Side-chain swaps in a minibinder against a DUF3109 family protein

The target was a DUF3109 family protein from Bacteroidota.

Target sequence: MYLVGSVLVSDDVVEEQFACDLNACKGACCWEGDFGAPLEADELARLEEVYPEVAPLLSAAGRAAIAEQGLYTENETADGHDTPLIDNAACAYMTYDELGTAQCGIELAHRAGKIDWKKPISCHLYPIRVKANKQAGFEALNYDRWDICSAACTKGAKEKIRVFEFARPALIRKYGEAWYEELEAAVMEL

Starting binder sequence: GNNSYPTPENKEEAERLEKEKLDEIERLAEEVLELRRKGKRKEFLKVLKKAIREIHDLGMGDYFNGKLSKKEASIIRTVLRLYGEEFRN

This is the structural model for those sequences.
Amino acid sequence: MYLVGSVLVSDDVVEEQFACDLNACKGACCWEGDFGAPLEADELARLEEVYPEVAPLLSAAGRAAIAEQGLYTENETADGHDTPLIDNAACAYMTYDELGTAQCGIELAHRAGKIDWKKPISCHLYPIRVKANKQAGFEALNYDRWDICSAACTKGAKEKIRVFEFARPALIRKYGEAWYEELEAAVMEL
Amino acid sequence: GNNSYPTPENKEEAERLEKEKLDEIERLAEEVLELRRKGKRKEFLKVLKKAIREIHDLGMGDYFNGKLSKKEASIIRTVLRLYGEEFRN
């Protein structure tokens, strides 16, 4: 267990090996989850701002789900919001590339230079899950084990890429470069 | 949260389990302070690591972030501070 600033980082996050293998999983996390992607409070307004640029890149079913449910749905269990689902399965923001691999329509708009927001931070951090407790002033990070990502575990082991190294851009996006360097330094000393 | 959104019955059980976790954290925090006072450094560090794991497990709970009393929040902050003094760079 590492404490970096006010963030508790489990040993699994820095020890387990993982690198996404989209050729193997075909982006399955976009349709295999029981719920949409969790959204942080500041991401709601962001999604409203960028949706006009994202909408043309979505499937017709995705746009229809958003028209019916809104850009995001309330999650009273987590006291927050999730992306909406198409028929309780695929994320409404999901689309397919020419090879049949699932991809995020928000990220497509970002790659095209239309917006400066890559994707929900929860999707960017995955397989790292984050939970905040504002009253006690800490956040917890853990590694989520999901059998649909078994190929990512194999690839990470082969390439010797640990979860926190794979997620470096997402961790820097969320906590900053200085925070990531402190985590890196703590891991090297052990 | 992901796969474990509480229903009303599941929510009540989730809140009960959260309270049991908070009670355990309080017990461990009292033990940490006692062991530190007694100069039992090896056992102090062992129980402090256990308390931090319980706090992390509470934080990763799938139910709605539980409302903490001022005492509960203070206890958690105390354990976090002690852990940072012993295990931070």
């Amino acid at each position: 267990m590492y404490l970096v600033g006010s963030v508790l980082v489990s040993d699994d996050v820095v020890e387990e090996q993982f690198a996404c293998d989209l050729n193997a999983c075909k982006g399955a996390c976009c349709w295999e989850g029981d719920f949409g992607a969790p959204l942080e409070a500041d991401e709601l307004a962001r999604l409203e701002e960028v949706y006009p640029e994202v909408a043309p890149l979505l499937s017709a079913a995705g746009r229809a789900a958003i028209a019916e449910q809104g850009l995001y749905t309330e999650n009273e269990t987590a006291d927050g919001h999730d992306t909406p689902l198409i028929d309780n399965a695929a994320c409404a923001y999901m689309t397919y590339d020419e090879l049949g691999t699932a991809q995020c329509g928000i990220e497509l708009a970002h790659r095209a230079g239309k917006i400066d927001w890559k994707k929900p931070i929860s999707c960017h951090l995955y397989p790292i899950r984050v939970k905040a407790n504002k009253q006690a002033g800490f956040e917890a990070l853990n590694y989520d084990r999901w059998d649909i990502c078994s190929a990512a575990c194999t690839k990470g082991a082969k390439e010797k890429i640990r979860v926190f190294e794979f997620a470096r851009p997402a961790l820097i996006r969320k906590y900053g470069e200085a925070w990531y360097e402190e985590l890196e330094a703590a891991v090297m000393e052990l | 949260g992901n796969n474990s959104y509480p229903t009303p019955e599941n929510k009540e059980e989730a809140e009960r389990l959260e309270k049991e976790k908070l009670d355990e954290i309080e017990r461990l925090a009292e033990e940490v302070l006692e062991l530190r006072r007694k100069g039992k450094r090896k056992e102090f560090l062992k129980v402090l690591k256990k308390a931090i794991r319980e706090i992390h497990d509470l934080g990763m709970g799938d139910y709605f972030n539980g409302k903490l009393s001022k005492k509960e929040a203070s206890i958690i902050r105390t354990v976090l501070r002690l852990y940072g003094e012993e295990f931070r760079n």

All structures and all changes in binding described here came from computation, and none was measured.

1. When Ile52→Tyr and His56→Phe were applied to the binder's second helix, predicted binding stayed about level with that of the starting design. Tyr52 kept the isoleucine's contacts with target Met1 and Leu8, reached Leu3 and hydrogen-bonded to the Tyr2 backbone. Phe56 lay against target Met1, Leu8, Val9 and Ser10, but its nonpolar ring could not replace the histidine's hydrogen bond to the Leu141 backbone. Gains and losses may have cancelled, and the starting design remained the running best.

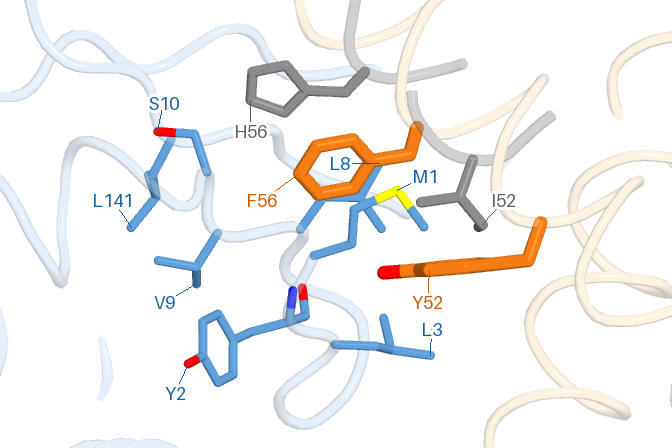
Ile52→Tyr and His56→Phe near target Met1, Tyr2, Leu8 and Leu141, with old side chains in gray, new ones in orange and target residues in blue. These views use one predicted model apiece and draw its polar contacts as dashes; the description keeps to bonds found in a majority of the models.

2. The Ile52→Gly variant was assessed next, and its computed binding was stronger than that of the running best. Without a side chain, position 52 only grazed target Met1 and Leu8, while binder His56 gained contact with target Ser10 and binder Ala73 with target Gln135. Removing the branched side chain may have let other parts of the binder settle closer. The swap was carried forward.

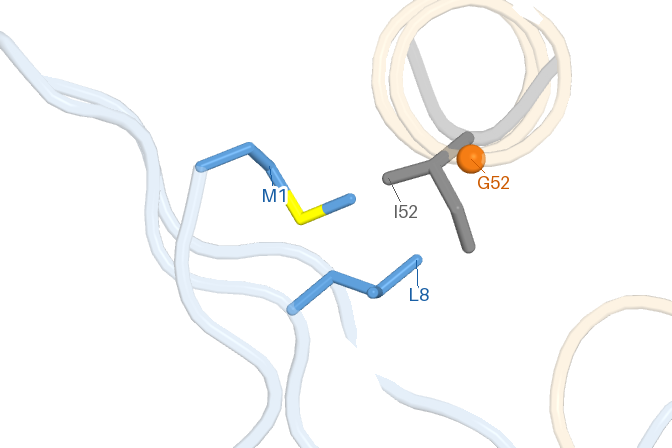
Ile52→Gly beside target Met1 and Leu8.

3. With Asn2→Val, Asn3→Thr, Met60→Asp and Lys67→His in place, the binder was predicted to fall far short of the running best. In the N-terminal loop, Val2 lost the asparagine's hydrogen bonds to the backbone of target Cys29, Cys30, Glu32 and Ala89, and both it and Thr3 paired with the backbone at target Phe35. In the second helix, Met60 had covered target Arg129, Lys131 and Ala140 through Asn142, whereas Asp60 reached only Asn142. A short, charged side chain probably suited this broad strand surface poorly, although its effect was not isolated.

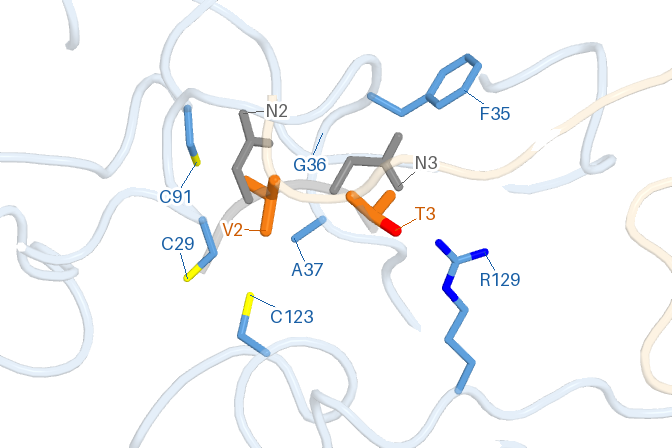
Asn2→Val and Asn3→Thr near target Cys29, Phe35, Gly36, Ala37 and Cys91.

4. The modelled grip of the variant carrying Asn3→Gly and Met60→Phe was looser than that of the running best. Gly3 no longer rested on target Gly36, but kept the backbone hydrogen bond with Phe35 and added one with Asp34. Phe60 touched the same target residues as the methionine had. These modest differences did not explain the decline.

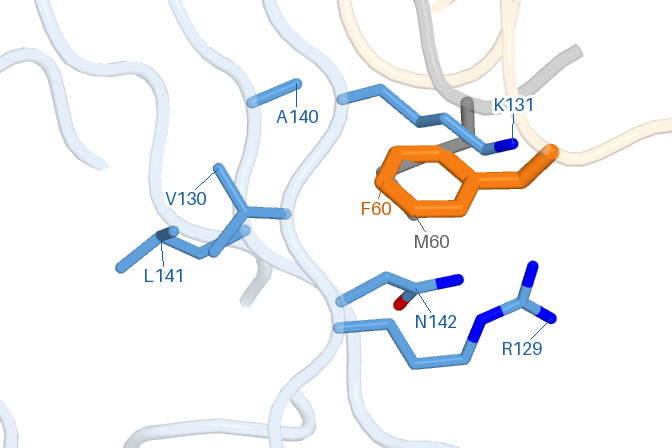
Met60→Phe against target Arg129 to Lys131 and Ala140 to Asn142.

5. Checked in silico, Glu30→Lys with Met60→Phe looked like a downgrade. Binder position 30, in the first helix, made no lasting target contact with either charge. Phe60 retained the methionine's contacts and added target Val130. Its presence in two weaker variants suggested that phenylalanine fitted this version of the binder less well, though the contacts gave no reason and it was never tried alone.

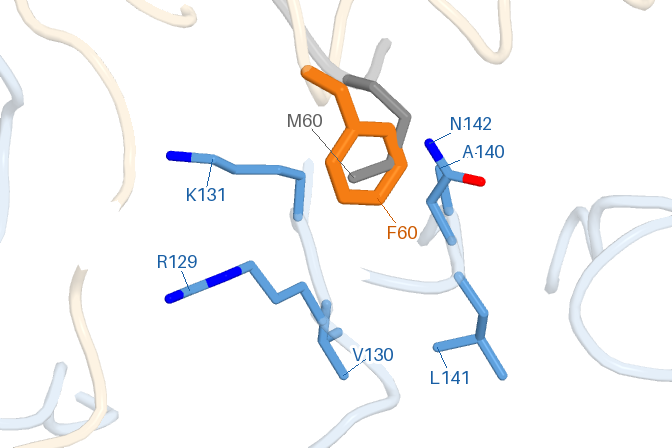
Met60→Phe with target Arg129, Val130, Lys131, Ala140, Leu141 and Asn142.

6. The predicted interaction between the target and the Lys67→Asn variant suffered. Both side chains, in the loop between the binder's second and third helices, only brushed target Gln135, so direct contacts did not account for the result. The lysine's positive charge may have offered a longer-range attraction to a target rich in acidic residues. Lys67 was retained.

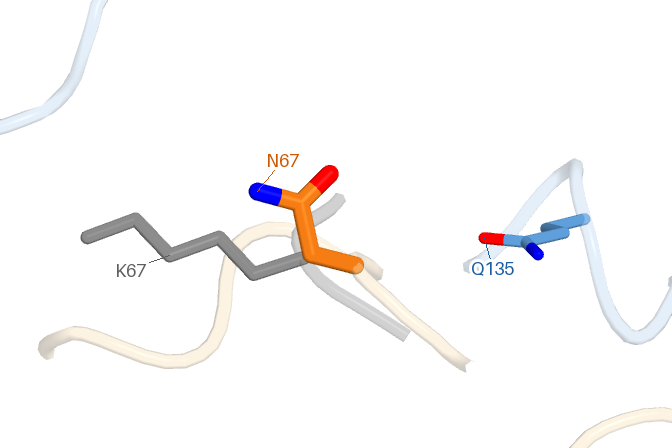
Lys67→Asn beside target Gln135.

7. When Gly52→Met and Leu80→Glu were applied, binding was expected to weaken greatly. The binder could not be placed reliably on the target, leaving the new contacts unknown. In the running best, Leu80 of the third helix had rested on target Leu8 and Phe138, a hydrophobic patch where burying a carboxylate would probably be costly. Met52 also restored bulk where its removal had helped, and either swap could have contributed.

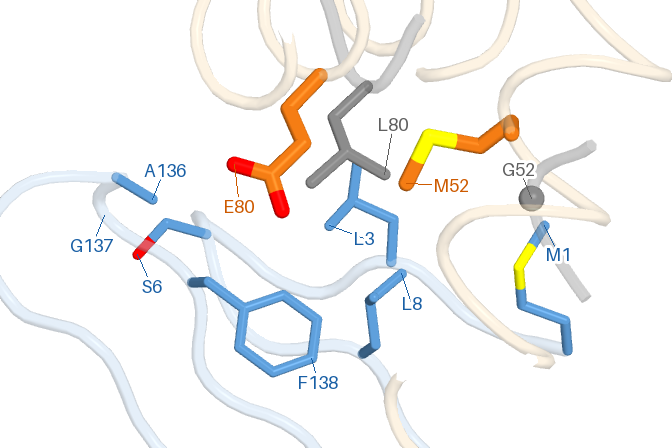
Gly52→Met and Leu80→Glu with target Met1, Leu3, Leu8 and Phe138.

8. For the variant combining Asn2→Ser, Gly61→Ser, Asn65→Thr and Arg88→Asn, computed binding was much weaker than that of the running best. Ser2 touched target Trp146 but lost the asparagine's hydrogen bonds around target Cys29. Binder loop positions 61 and 65 had little or no contact before or after, while Asn88 gained a hydrogen bond to the target Leu3 backbone. Loss of the N-terminal anchoring was a plausible cause, but the swaps could not be separated.

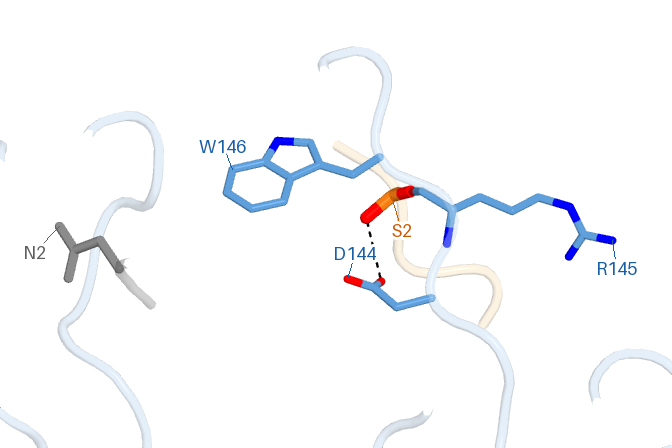
Asn2→Ser near target Asp144, Arg145 and Trp146, with the old binder laid onto the new pose.

9. With Gly59→Met and Met60→Phe in place, the binder appeared in the prediction to outbind the running best. Gly59, in the second helix, had scarcely reached the target, whereas Met59 lay across target Lys131, Ala132, Asn133, Phe138 and Ala140. Phe60 kept the contacts of Met60. Since Phe60 had accompanied losses in steps 4 and 5, the gain probably came from a flexible, nonpolar side chain filling unused space at 59, alone or together with the neighboring ring. Both swaps were carried forward.

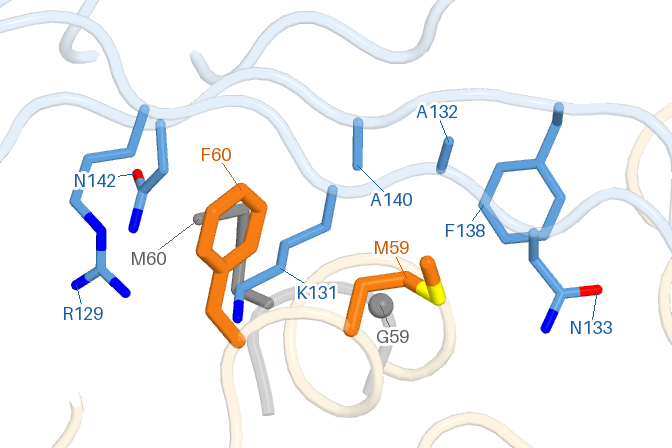
Gly59→Met and Met60→Phe against target Arg129, Lys131, Asn133, Phe138 and Ala140.

10. The variant with Asn2→Ser, Arg37→Lys, Phe60→Met and Arg88→Asn had a far looser predicted grip than the running best. Binder position 2 touched the target only lightly before and after, and position 37 had no lasting contact. Met60 met the same target residues as Phe60, and Asn88 again bonded to target Leu3, while binder Leu68 lost contact with target Asn133. Little in this explained so large a drop, although Ser2 and Asn88 had also appeared together in step 8.

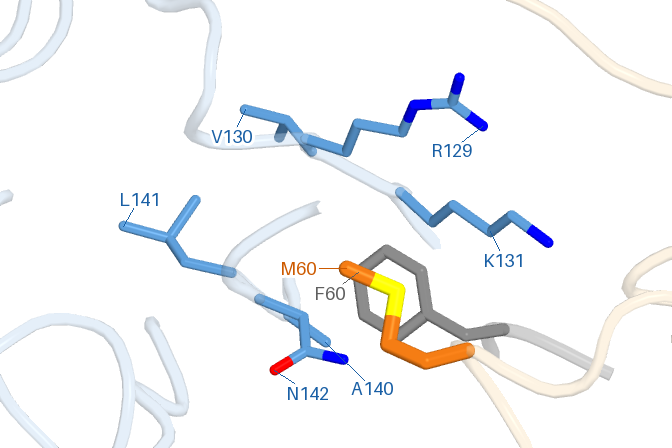
Phe60→Met against target Arg129 to Lys131 and Ala140 to Asn142.

11. Evaluated in silico, the combination of Asn2→Leu, Asn3→Gly, Val32→Ala and Phe60→Trp looked like an upgrade. Leu2 nestled against target Cys123, Tyr126 and Trp146, a largely nonpolar group well suited to leucine, and its backbone bonded to target Arg129. The binder's main chain also paired with the target's, Gly1 with target Cys29 and Glu32, and Leu2 and Gly3 with target Gly36. Trp60 stayed on the target strands, exchanging Leu141 for Val130, and Ala32 lay outside the interface. Firmer seating of the N-terminus may have driven the gain, but no swap was isolated. All four were carried forward.

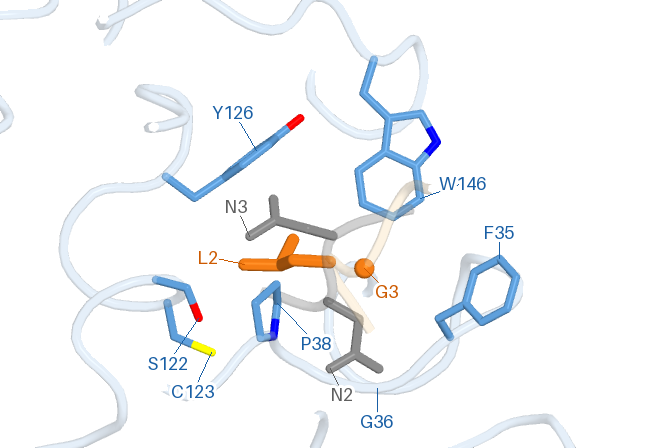
Asn2→Leu and Asn3→Gly near target Gly36, Cys123, Tyr126 and Trp146.

12. The modelled interaction between the target and the variant bearing Leu2→Val, Tyr5→His, Met59→Arg and Leu68→His suffered badly. The shorter Val2 did not reach target Trp146, and His5 kept the hydrogen bonds to target Asn75 and Asp82 but no longer lay against Glu76 or Thr77. Arg59 gave up nearly all the methionine's contacts, and its neighbor Trp60 came away from target Arg129 through Lys131. A positive charge beside target Lys131 may have disrupted this patch, and a new hydrogen bond from His68 to target Asn133 did not make up for the losses.

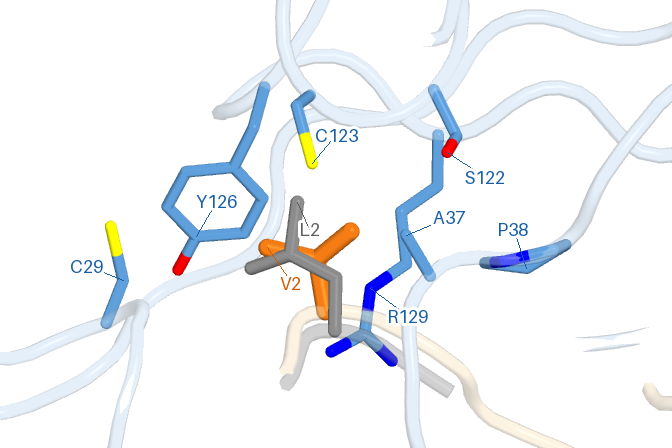
Leu2→Val near target Ala37, Ser122, Cys123, Tyr126 and Arg129.

13. When His56→Gln was applied, binding was predicted to weaken sharply. Gln56 preserved the hydrogen bond to the target Leu141 backbone but lost the ring's packing against target Met1, Leu8, Ser10, Ala140 and Asn142. Binder Ile55 also parted from target Leu8. A salt bridge gained between binder Arg53 and target Asp11 did not compensate. This single swap suggested that the hydrogen bond at 56 was insufficient without the surrounding packing.

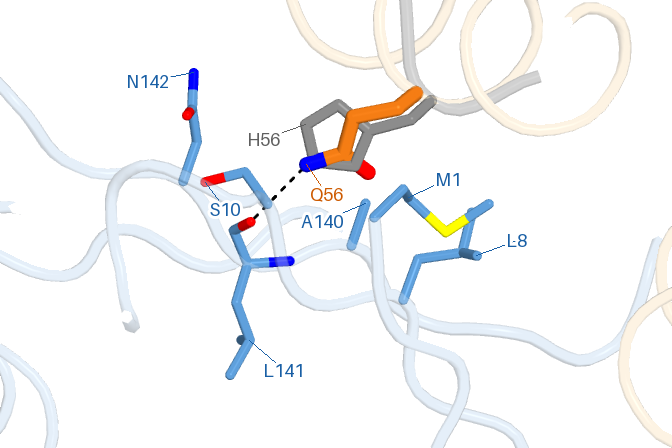
His56→Gln among target Met1, Leu8, Ser10, Ala140, Leu141 and Asn142.

14. The variant assessed here carried His56→Met and Leu68→Tyr, and its computed binding was weaker than that of the running best. Met56 kept much of the histidine's packing but lost target Asn142 and the hydrogen bond to Leu141. In the binder loop, Tyr68 retained the backbone bond to target Gln135 and added contact with Asn133. Tyr68 could not be excluded as a cause, but together with step 13 the result suggested that histidine served by both packing and hydrogen bonding.

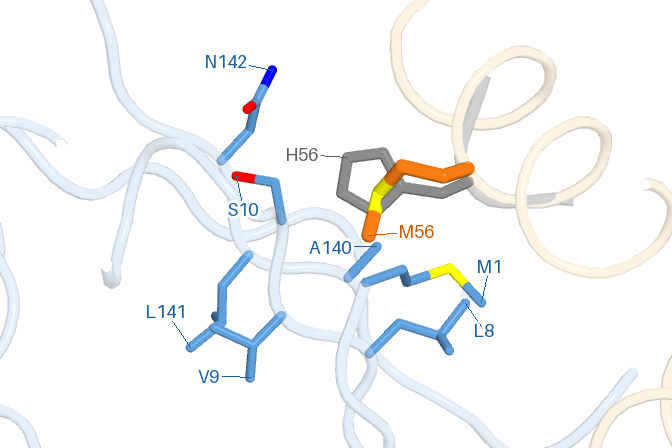
His56→Met among target Met1, Leu8, Val9, Ser10, Ala140 and Leu141.

15. With Gly3→Phe, Lys67→His, Ile76→Met and Arg88→His in place, the binder was expected to underperform the running best. Phe3 gained contact with target Ala37, Pro38 and Ser122, but the backbone pairing shifted, with binder Gly1 losing its bonds to target Cys29 and Phe35 and finding other partners. In the third helix, Met76 kept target Phe138 but lost Ala136, and both histidines made little or no contact. The altered pairing, the reduced packing at 76 or the removal of Lys67, unfavorable in step 6, could each have contributed.

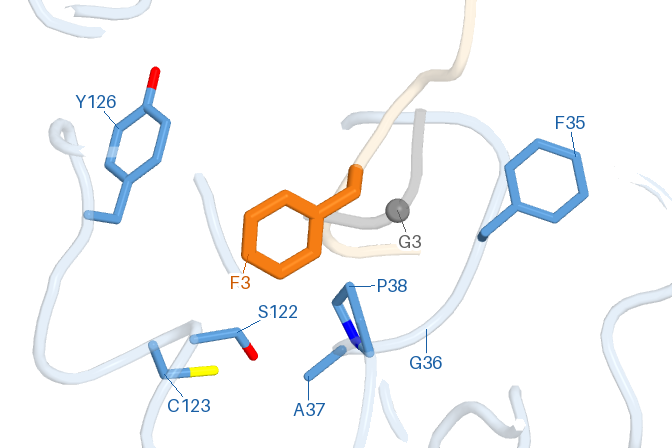
Gly3→Phe near target Phe35, Gly36, Ala37, Pro38 and Ser122.

The best design overall came from step 11 and was predicted to bind far better than the starting design, with a confidently modelled interface. Its net swaps were Asn2→Leu, Asn3→Gly, Val32→Ala, Ile52→Gly, Gly59→Met and Met60→Trp.

Final binder sequence: GLGSYPTPENKEEAERLEKEKLDEIERLAEEALELRRKGKRKEFLKVLKKAGREIHDLMWGDYFNGKLSKKEASIIRTVLRLYGEEFRN

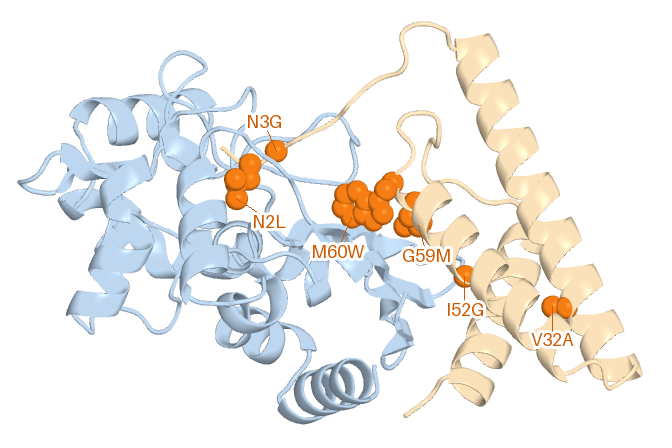
The whole final complex, with the target in pale blue, the binder in pale orange and side chains that differ from the start as orange spheres.

The predictions favored a binder whose second helix fitted closely against the target's strands. Histidine at 56 had the clearest support, packing near target Met1 and Leu8 while bonding to the Leu141 backbone, and glycine was preferred to isoleucine at 52. Methionine at 59 with an aromatic residue at 60 covered the target surface around Lys131 and Ala140, although these were favored only in combinations. Hydrophobic Ile55, Ile76 and Leu80 of the binder gathered around target Phe138. At the binder's N-terminus, the best design placed leucine at 2 against target Tyr126 and Trp146, glycine at 3 along the target backbone, and tyrosine at 5 in hydrogen bonds with target Asn75 and Asp82.

The predictions disfavored glutamine at 56 and asparagine in place of Lys67, each tested alone. Evidence from combined swaps also weighed against charges at the packed positions (Arg59, Asp60 and Glu80), serine or valine at 2, a bulky ring at 3, and phenylalanine at 60 without methionine beside it.